Edits to an antibody Fv against a CENP-V/GFA domain-containing protein

The target was a CENP-V/GFA domain-containing protein from Gammaproteobacteria: MIEVSCHCGNIKITVPATTETVTSCNCSACSKYASLWAYFSPTEVTINAAKDAISSYCWGYKTLEFHHCNNCGCLTHYTPTKIGNQNRMAVNFRLVNPNIIRSLRTRCVDGAADTWVEIKP

The starting Fv, numbered sequentially along each chain, was: VH: QVQLVQSGAEVKKPGSSVKVSCKASGYNFNSYAISWVRQAPGQGLEYLGYINPQFDIKNYNDKFKGRVTITADKSTSTAYMELSSLRSEDTAVYYCARFLDSDGKSKSDVWGQGTMVTVSS VL: DVVMTQSPLSLPVTLGQPASISCRSSQSVLDPFNANSLYWFQQRPGQSPRRLIYKVSFRDSGVPDRFSGSGSGTDFTLKISRVEAEDVGVYYCMQSFQSPPTFGQGTKLEIK

In silico complex, binder last:
Amino acid sequence: MIEVSCHCGNIKITVPATTETVTSCNCSACSKYASLWAYFSPTEVTINAAKDAISSYCWGYKTLEFHHCNNCGCLTHYTPTKIGNQNRMAVNFRLVNPNIIRSLRTRCVDGAADTWVEIKP
Amino acid sequence: QVQLVQSGAEVKKPGSSVKVSCKASGYNFNSYAISWVRQAPGQGLEYLGYINPQFDIKNYNDKFKGRVTITADKSTSTAYMELSSLRSEDTAVYYCARFLDSDGKSKSDVWGQGTMVTVSS
Amino acid sequence: DVVMTQSPLSLPVTLGQPASISCRSSQSVLDPFNANSLYWFQQRPGQSPRRLIYKVSFRDSGVPDRFSGSGSGTDFTLKISRVEAEDVGVYYCMQSFQSPPTFGQGTKLEIK
Repeated sequence: MIEVSCHCGNIKITVPATTETVTSCNCSACSKYASLWAYFSPTEVTINAAKDAISSYCWGYKTLEFHHCNNCGCLTHYTPTKIGNQNRMAVNFRLVNPNIIRSLRTRCVDGAADTWVEIKP
Repeated sequence: QVQLVQSGAEVKKPGSSVKVSCKASGYNFNSYAISWVRQAPGQGLEYLGYINPQFDIKNYNDKFKGRVTITADKSTSTAYMELSSLRSEDTAVYYCARFLDSDGKSKSDVWGQGTMVTVSS
Repeated sequence: DVVMTQSPLSLPVTLGQPASISCRSSQSVLDPFNANSLYWFQQRPGQSPRRLIYKVSFRDSGVPDRFSGSGSGTDFTLKISRVEAEDVGVYYCMQSFQSPPTFGQGTKLEIK
């Protein structure tokens, strides 16, 4: 199991240690967040958060919401909206221990063009 | 008035190359990907590749195996598609188009008028 | 490559009647943002193609509301609630998630 935590500790997320690849997307939102996404079934993800600690941002095609800590501002995860596919969510592995991230392959994709083509960094 | 205006029709011999231009106006050329699509007479649409000037990303349909080259000149807001080692089956109308956008902010697509390329001996 | 299979390939319709075009993808086209990267284009005779629908169900600006898109998984549908004379042309679905983007074969809609 891997723990992902915001800087202040108000949001702690636990996921299976199954991730081999993280995704870096160049779309306008992901570029500004500097996020690294790892994908999971929502049933695999445990979120422990202080009451009212999470704020959300919904953008683009509105199929998902980005979630961040109210206190320290860290972007922790995103989840599907009602119109998005319900079987997948993402956790921001930028917040994972840097030694773990170094062992993972970073997949850079052209999400901005909506082709999701893997590109060389 | 967002426009894509393509260069004129061309007649080519087998084994030669063709370079089609696509001049954009009425929008920020550097903010959107330009796709190239062709249509042989009486046939459907076939994707050739794209260029994303915002990030200098290019990607090509492997079917063309290095015969297609897509470039852009940001200073003139012009995209180019070059197809080499022409064969008779490359006879088609070639389109440039802007229709892929992950931001969801483009309310409509834009297509060039098409460029007929005829390959005959 | 993802194969996009349209049905029917020829669709004669009486004016004012509904029309339905099916598109099936050989693989998932679900993008990382939980949306299916599935598009519908119309090509009227002698014209460049025009996008009607993006991301399964979103109509482009200026597209009449008689056009609607739906679908999930690998099965997608374009519906025209009441066909008008201006709807004559060829309709293509397309996926953009898995490189390269691929089009369906096209469905030729004609008024009978």

All structures and effects on binding are computed predictions, presumably reasonable but never measured.

The first variant changed light-chain phenylalanine 97 to valine and serine 99 to alanine. Phe97 lay against target Trp116, and Ser99 grazed target Val117. The pair was predicted to help binding and was carried forward. Both new residues kept the same partners, so the contacts did not explain the gain.

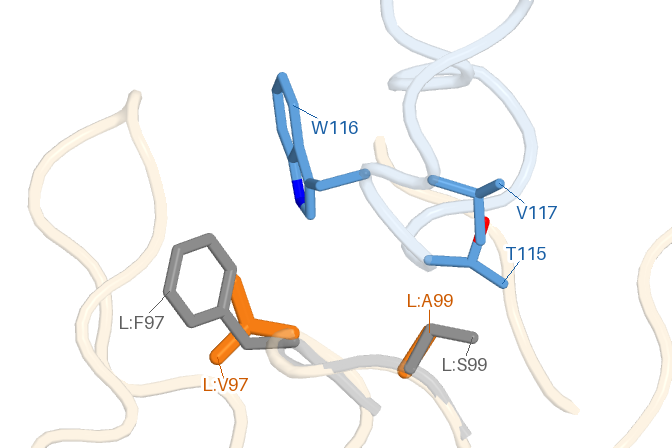
Light-chain phenylalanine 97 to valine and serine 99 to alanine (old gray, new orange), with target Thr115, Trp116 and Val117 (blue). Each close-up shows one of several predicted models, with close polar atoms joined by dashes; the discussion ignores those that don't recur across predictions.

Light-chain tyrosine 54 to valine was paired with light-chain serine 96 to tyrosine. Tyr54 touched target Tyr61, and Ser96 hydrogen-bonded to the backbone of target Asp114. Modelled complex formation showed little difference, and neither edit was kept. Val54 still reached Tyr61, while Tyr96 met target Thr115, perhaps offsetting its lost hydrogen bond.

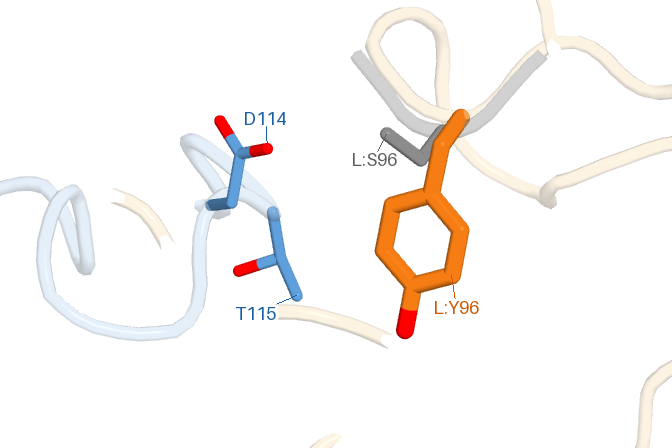
Light-chain serine 96 to tyrosine, with target Asp114 and Thr115.

Heavy-chain phenylalanine 55 to tyrosine accompanied heavy-chain aspartate 101 to threonine. Phe55 rested on target Asn26, and the Asp101 backbone hydrogen-bonded to target Tyr61. Against the best design so far, predicted binding was about unchanged, and the pair was dropped. Both contacts persisted, and Tyr55 added a hydrogen bond to the Asn26 backbone, which may merely have replaced one to water.

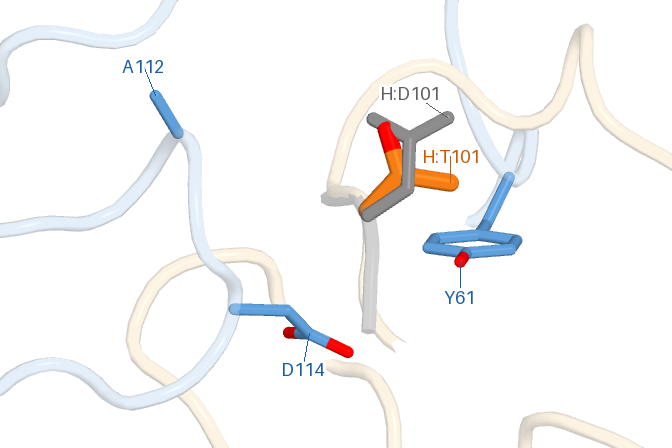
Heavy-chain aspartate 101 to threonine, with target Tyr61, Ala112 and Asp114.

Heavy-chain leucine 100 to valine shortened a residue that skimmed target Ala113, Asp114 and Thr115. The edit was about neutral for computed affinity and was not kept. Val100 settled against Asp114, but heavy-chain Ser102 lost that contact and heavy-chain Asp103 lost a hydrogen bond to target Ser28, suggesting an even trade.

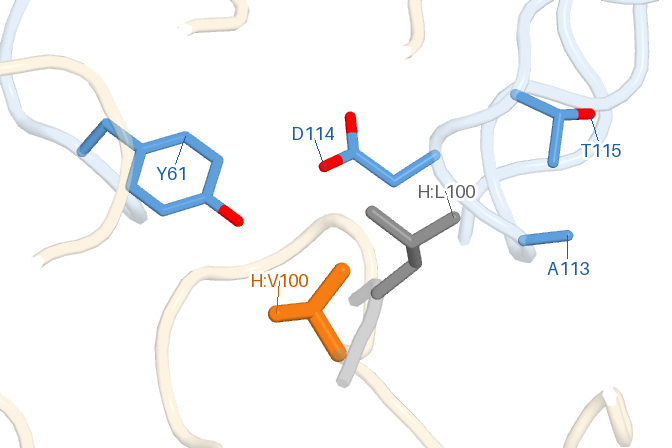
Heavy-chain leucine 100 to valine, with target Tyr61, Ala113, Asp114 and Thr115.

Heavy-chain aspartate 101 to threonine was next combined with light-chain asparagine 34 to glycine. Asp101 had its backbone bond to target Tyr61, and Asn34 hydrogen-bonded to the backbones of target Asn85 and Arg88. The variant was predicted to bind about equally well and was set aside. Those bonds disappeared, but new ones from light-chain Ser37 and Ser96 to target Asp114 may have compensated.

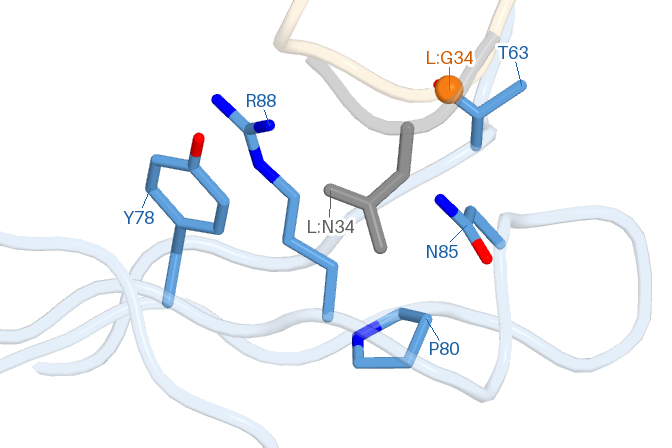
Light-chain asparagine 34 to glycine, with target Thr63, Asn85 and Arg88.

Light-chain serine 57 to phenylalanine altered a CDR-L2 residue with no lasting hold on the target. In the prediction this looked like an improvement, and it joined the best design so far. Phe57 made no consistent target contact either, leaving the gain unexplained.

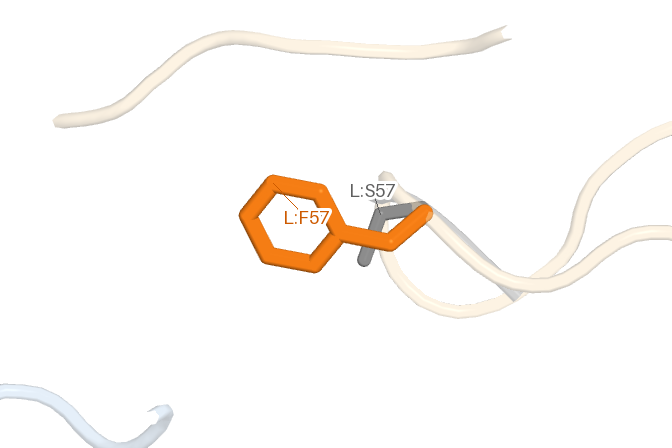
Light-chain serine 57 to phenylalanine, with no target residue near enough to draw.

Heavy-chain tyrosine 50 to leucine came with heavy-chain serine 102 to valine. Tyr50 hydrogen-bonded to target Asp110 and Thr115 and also touched target Ala113 and Val117, while Ser102 bonded to the backbone of target Ala112. The pair was predicted to hurt binding severely and was rejected. Leu50 retained only Ala113, whereas Val102 touched target Gly111, Ala112 and Asp114 and made a backbone bond to Ala112. Losing the tyrosine ring and hydroxyl seemed the likelier cause, though neither edit was tested alone.

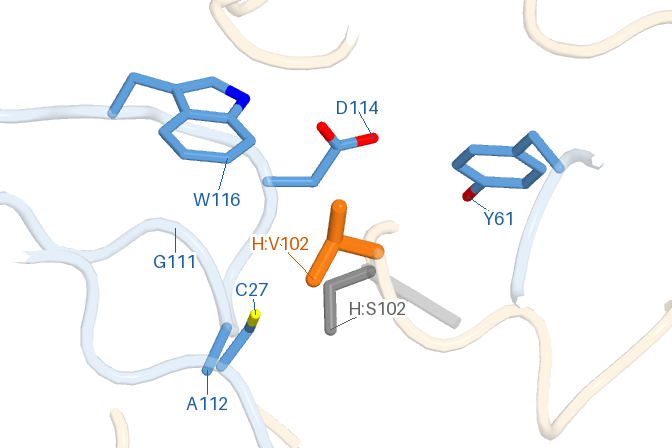
Heavy-chain serine 102 to valine, with target Gly111, Ala112 and Asp114.

Another variant changed light-chain proline 32 to methionine and valine 97 to glutamate. Both original residues touched target Trp116; Pro32 also met target Tyr39 and bonded through its backbone to target Tyr78 and Arg88. The computed consequence for binding was a loss, and the pair was discarded. Met32 gained target Thr23, Cys25 and Trp37 but lost the Arg88 bond, while Glu97 stayed on Trp116. A loop loosened by removing proline, or a charge beside tryptophan, could have been responsible.

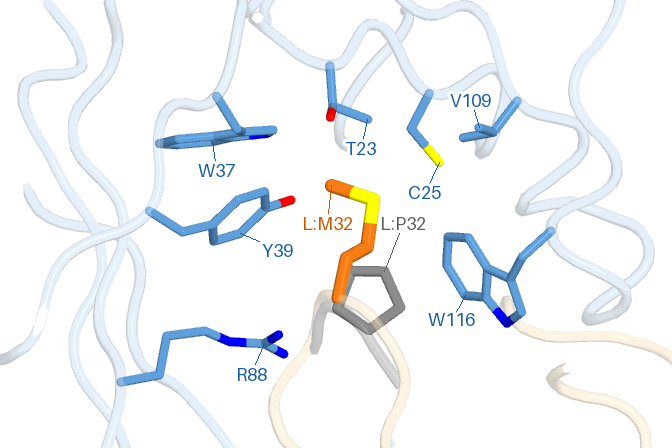
Light-chain proline 32 to methionine, with target Thr23, Cys25, Trp37, Tyr39 and Trp116.

Heavy-chain leucine 100 to lysine was joined by heavy-chain glycine 104 to methionine. Leu100 had glancing contact with target Ala113 through Thr115, and Gly104 with target Tyr61. The edits left expected binding much as before and were not kept. Lys100 only brushed target Tyr61, Gly111 and Ala112, and Met104 found no stable partner, suggesting that both side chains were peripheral.

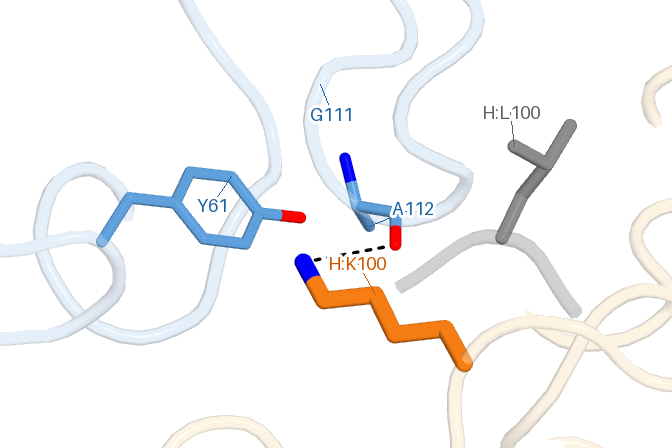
Heavy-chain leucine 100 to lysine, the old binder overlaid on the new pose, with target Tyr61, Gly111 and Ala112.

Heavy-chain aspartate 101 to threonine, at the residue whose backbone bonded to target Tyr61, was then tested alone. It was roughly neutral for predicted affinity and was not adopted. The bond survived, presumably because it did not require a particular side chain.

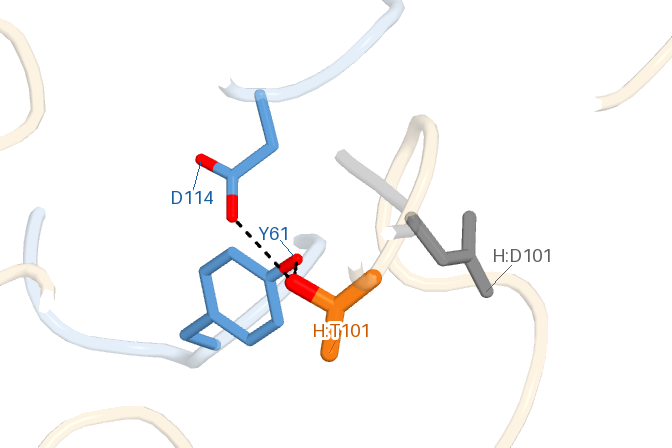
Heavy-chain aspartate 101 to threonine, with target Tyr61 and Asp114.

Heavy-chain serine 106 to glycine removed a CDR-H3 side chain that lacked a regular target partner. The variant was modelled to bind about as well as the best design so far, which stood. Gly106 also lacked a partner, so little was probably at stake.

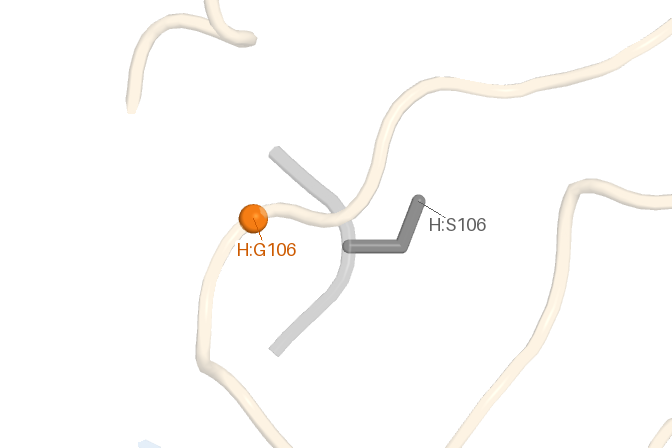
Heavy-chain serine 106 to glycine, with no target residue near enough to draw.

Light-chain phenylalanine 33 to lysine replaced a ring nestled among target Cys27, Cys30, Leu64, Tyr78 and Trp116. The prediction indicated a step backward, and Phe33 stayed. Lys33 preserved a backbone bond to target Thr63 but lost Cys30 and Tyr78. This largely nonpolar pocket probably offered a charged amine little compensation for leaving water.

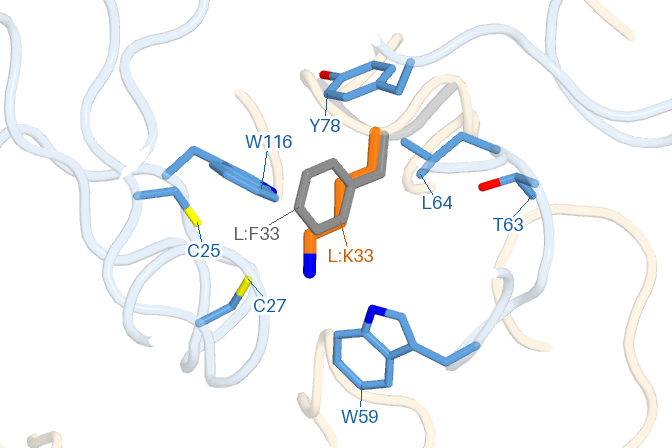
Light-chain phenylalanine 33 to lysine, with target Cys27, Leu64, Tyr78 and Trp116.

Light-chain leucine 30 to phenylalanine was tried with light-chain serine 96 to lysine. Leu30 leaned on target Asn85 and Arg88, and Ser96 bonded to the backbone of target Asp114. The pair hurt predicted binding and was dropped. Phe30 lost Arg88, and Lys96 exchanged the hydrogen bond for a salt bridge with Asp114. Either a poorly fitting ring or the cost of burying lysine might have outweighed that attraction.

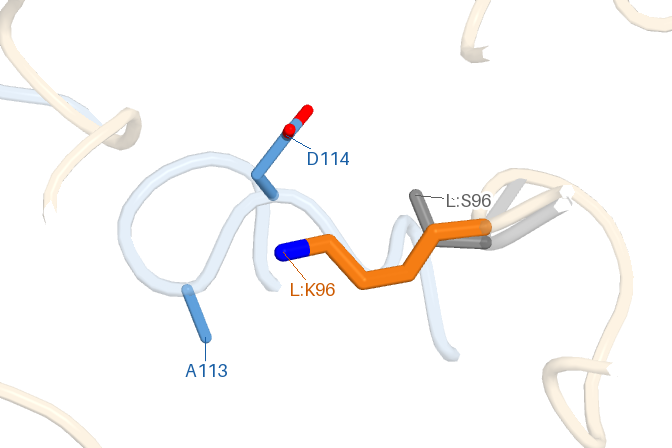
Light-chain serine 96 to lysine, with target Ala113 and Asp114.

Light-chain phenylalanine 33 to leucine was combined with light-chain valine 97 to leucine. Phe33 occupied the nonpolar pocket, and Val97 adjoined target Trp116. Computed complex formation hardly differed, and neither edit was retained. Both leucines touched Trp116, and Leu33 kept target Cys30 and Leu64 while losing Cys27 and Tyr78. Compared with lysine, this suggested that hydrophobicity mattered more in the pocket than aromaticity.

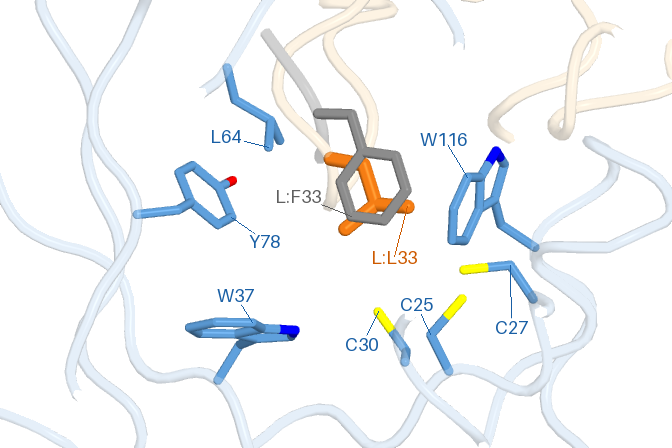
Light-chain phenylalanine 33 to leucine, with target Cys27, Cys30, Leu64, Tyr78 and Trp116.

Light-chain aspartate 31 to asparagine accompanied the reversion of light-chain valine 97 to phenylalanine. Asp31 and Val97 touched target Trp116; Asp31 also bonded through its backbone to target Arg88 and sat near the similarly charged target Asp114. Binding was predicted to remain about the same, and the pair was not kept. Asn31 hydrogen-bonded to Asp114, and Phe97 met Trp116. Any relief of repulsion may have been small or cancelled by the reversion.

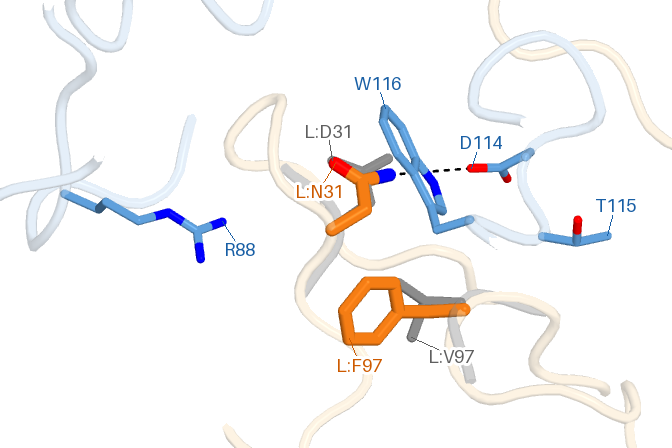
Light-chain aspartate 31 to asparagine and valine 97 to phenylalanine, with target Arg88, Asp114 and Trp116.

Heavy-chain aspartate 101 to threonine was paired with light-chain proline 101 to glutamine. Asp101 had its backbone bond to target Tyr61, while Pro101 made no persistent target contact. The pair enhanced predicted affinity and was carried forward. Gln101 lay against target Thr115 and hydrogen-bonded to its backbone, while Thr101 pressed against Tyr61 and added hydrogen bonds to it and target Asp114. Since threonine alone had been neutral, the gain probably required glutamine, independently or in cooperation with it.

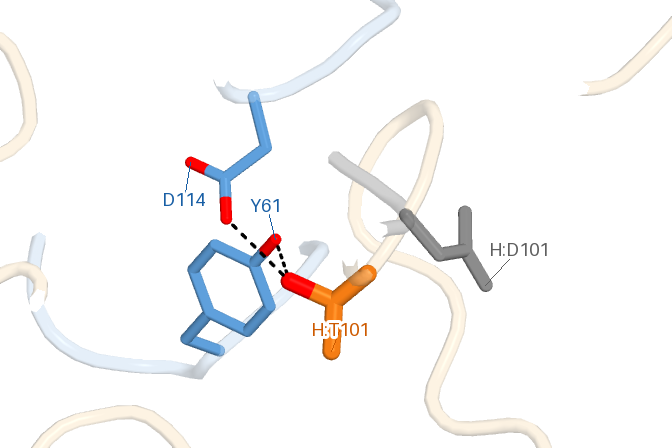
Heavy-chain aspartate 101 to threonine, with target Tyr61 and Asp114.

That variant was the best overall and was predicted to bind far better than the start, with a confidently modelled interface. It carried heavy-chain Thr101 and light-chain Phe57, Val97, Ala99 and Gln101: VH: QVQLVQSGAEVKKPGSSVKVSCKASGYNFNSYAISWVRQAPGQGLEYLGYINPQFDIKNYNDKFKGRVTITADKSTSTAYMELSSLRSEDTAVYYCARFLTSDGKSKSDVWGQGTMVTVSS VL: DVVMTQSPLSLPVTLGQPASISCRSSQSVLDPFNANSLYWFQQRPGQSPRRLIYKVFFRDSGVPDRFSGSGSGTDFTLKISRVEAEDVGVYYCMQSVQAPQTFGQGTKLEIK

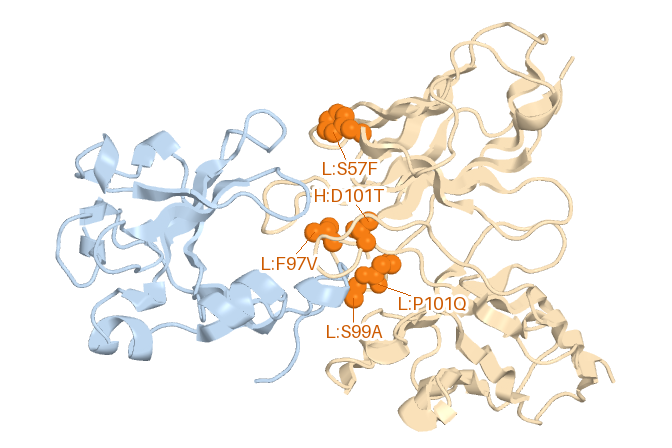
The final complex, with the target pale blue, the binder pale orange and the changed side chains as orange spheres.

Overall, the predictions favored a binder that gripped the target from Asp110 to Val117. Its polar groups suited hydrogen-bonding partners: heavy-chain Tyr50 and Asn52, light-chain Tyr39 and Ser96, and light-chain Gln101 together with heavy-chain Thr101. Light-chain Lys55 supplied a salt bridge to target Asp114. The surface around target Trp116 suited nonpolar residues, with proline at light-chain 32 and phenylalanine or leucine at light-chain 33. Light-chain Phe57 and the Val97 and Ala99 pair were also favored, for unclear reasons.

The predictions disfavored lysine at light-chain 33 and, most strongly, replacing heavy-chain Tyr50 and Ser102 together with aliphatic residues. They also argued against light-chain Met32 with Glu97, and light-chain Phe30 with Lys96, although both pairs made new contacts.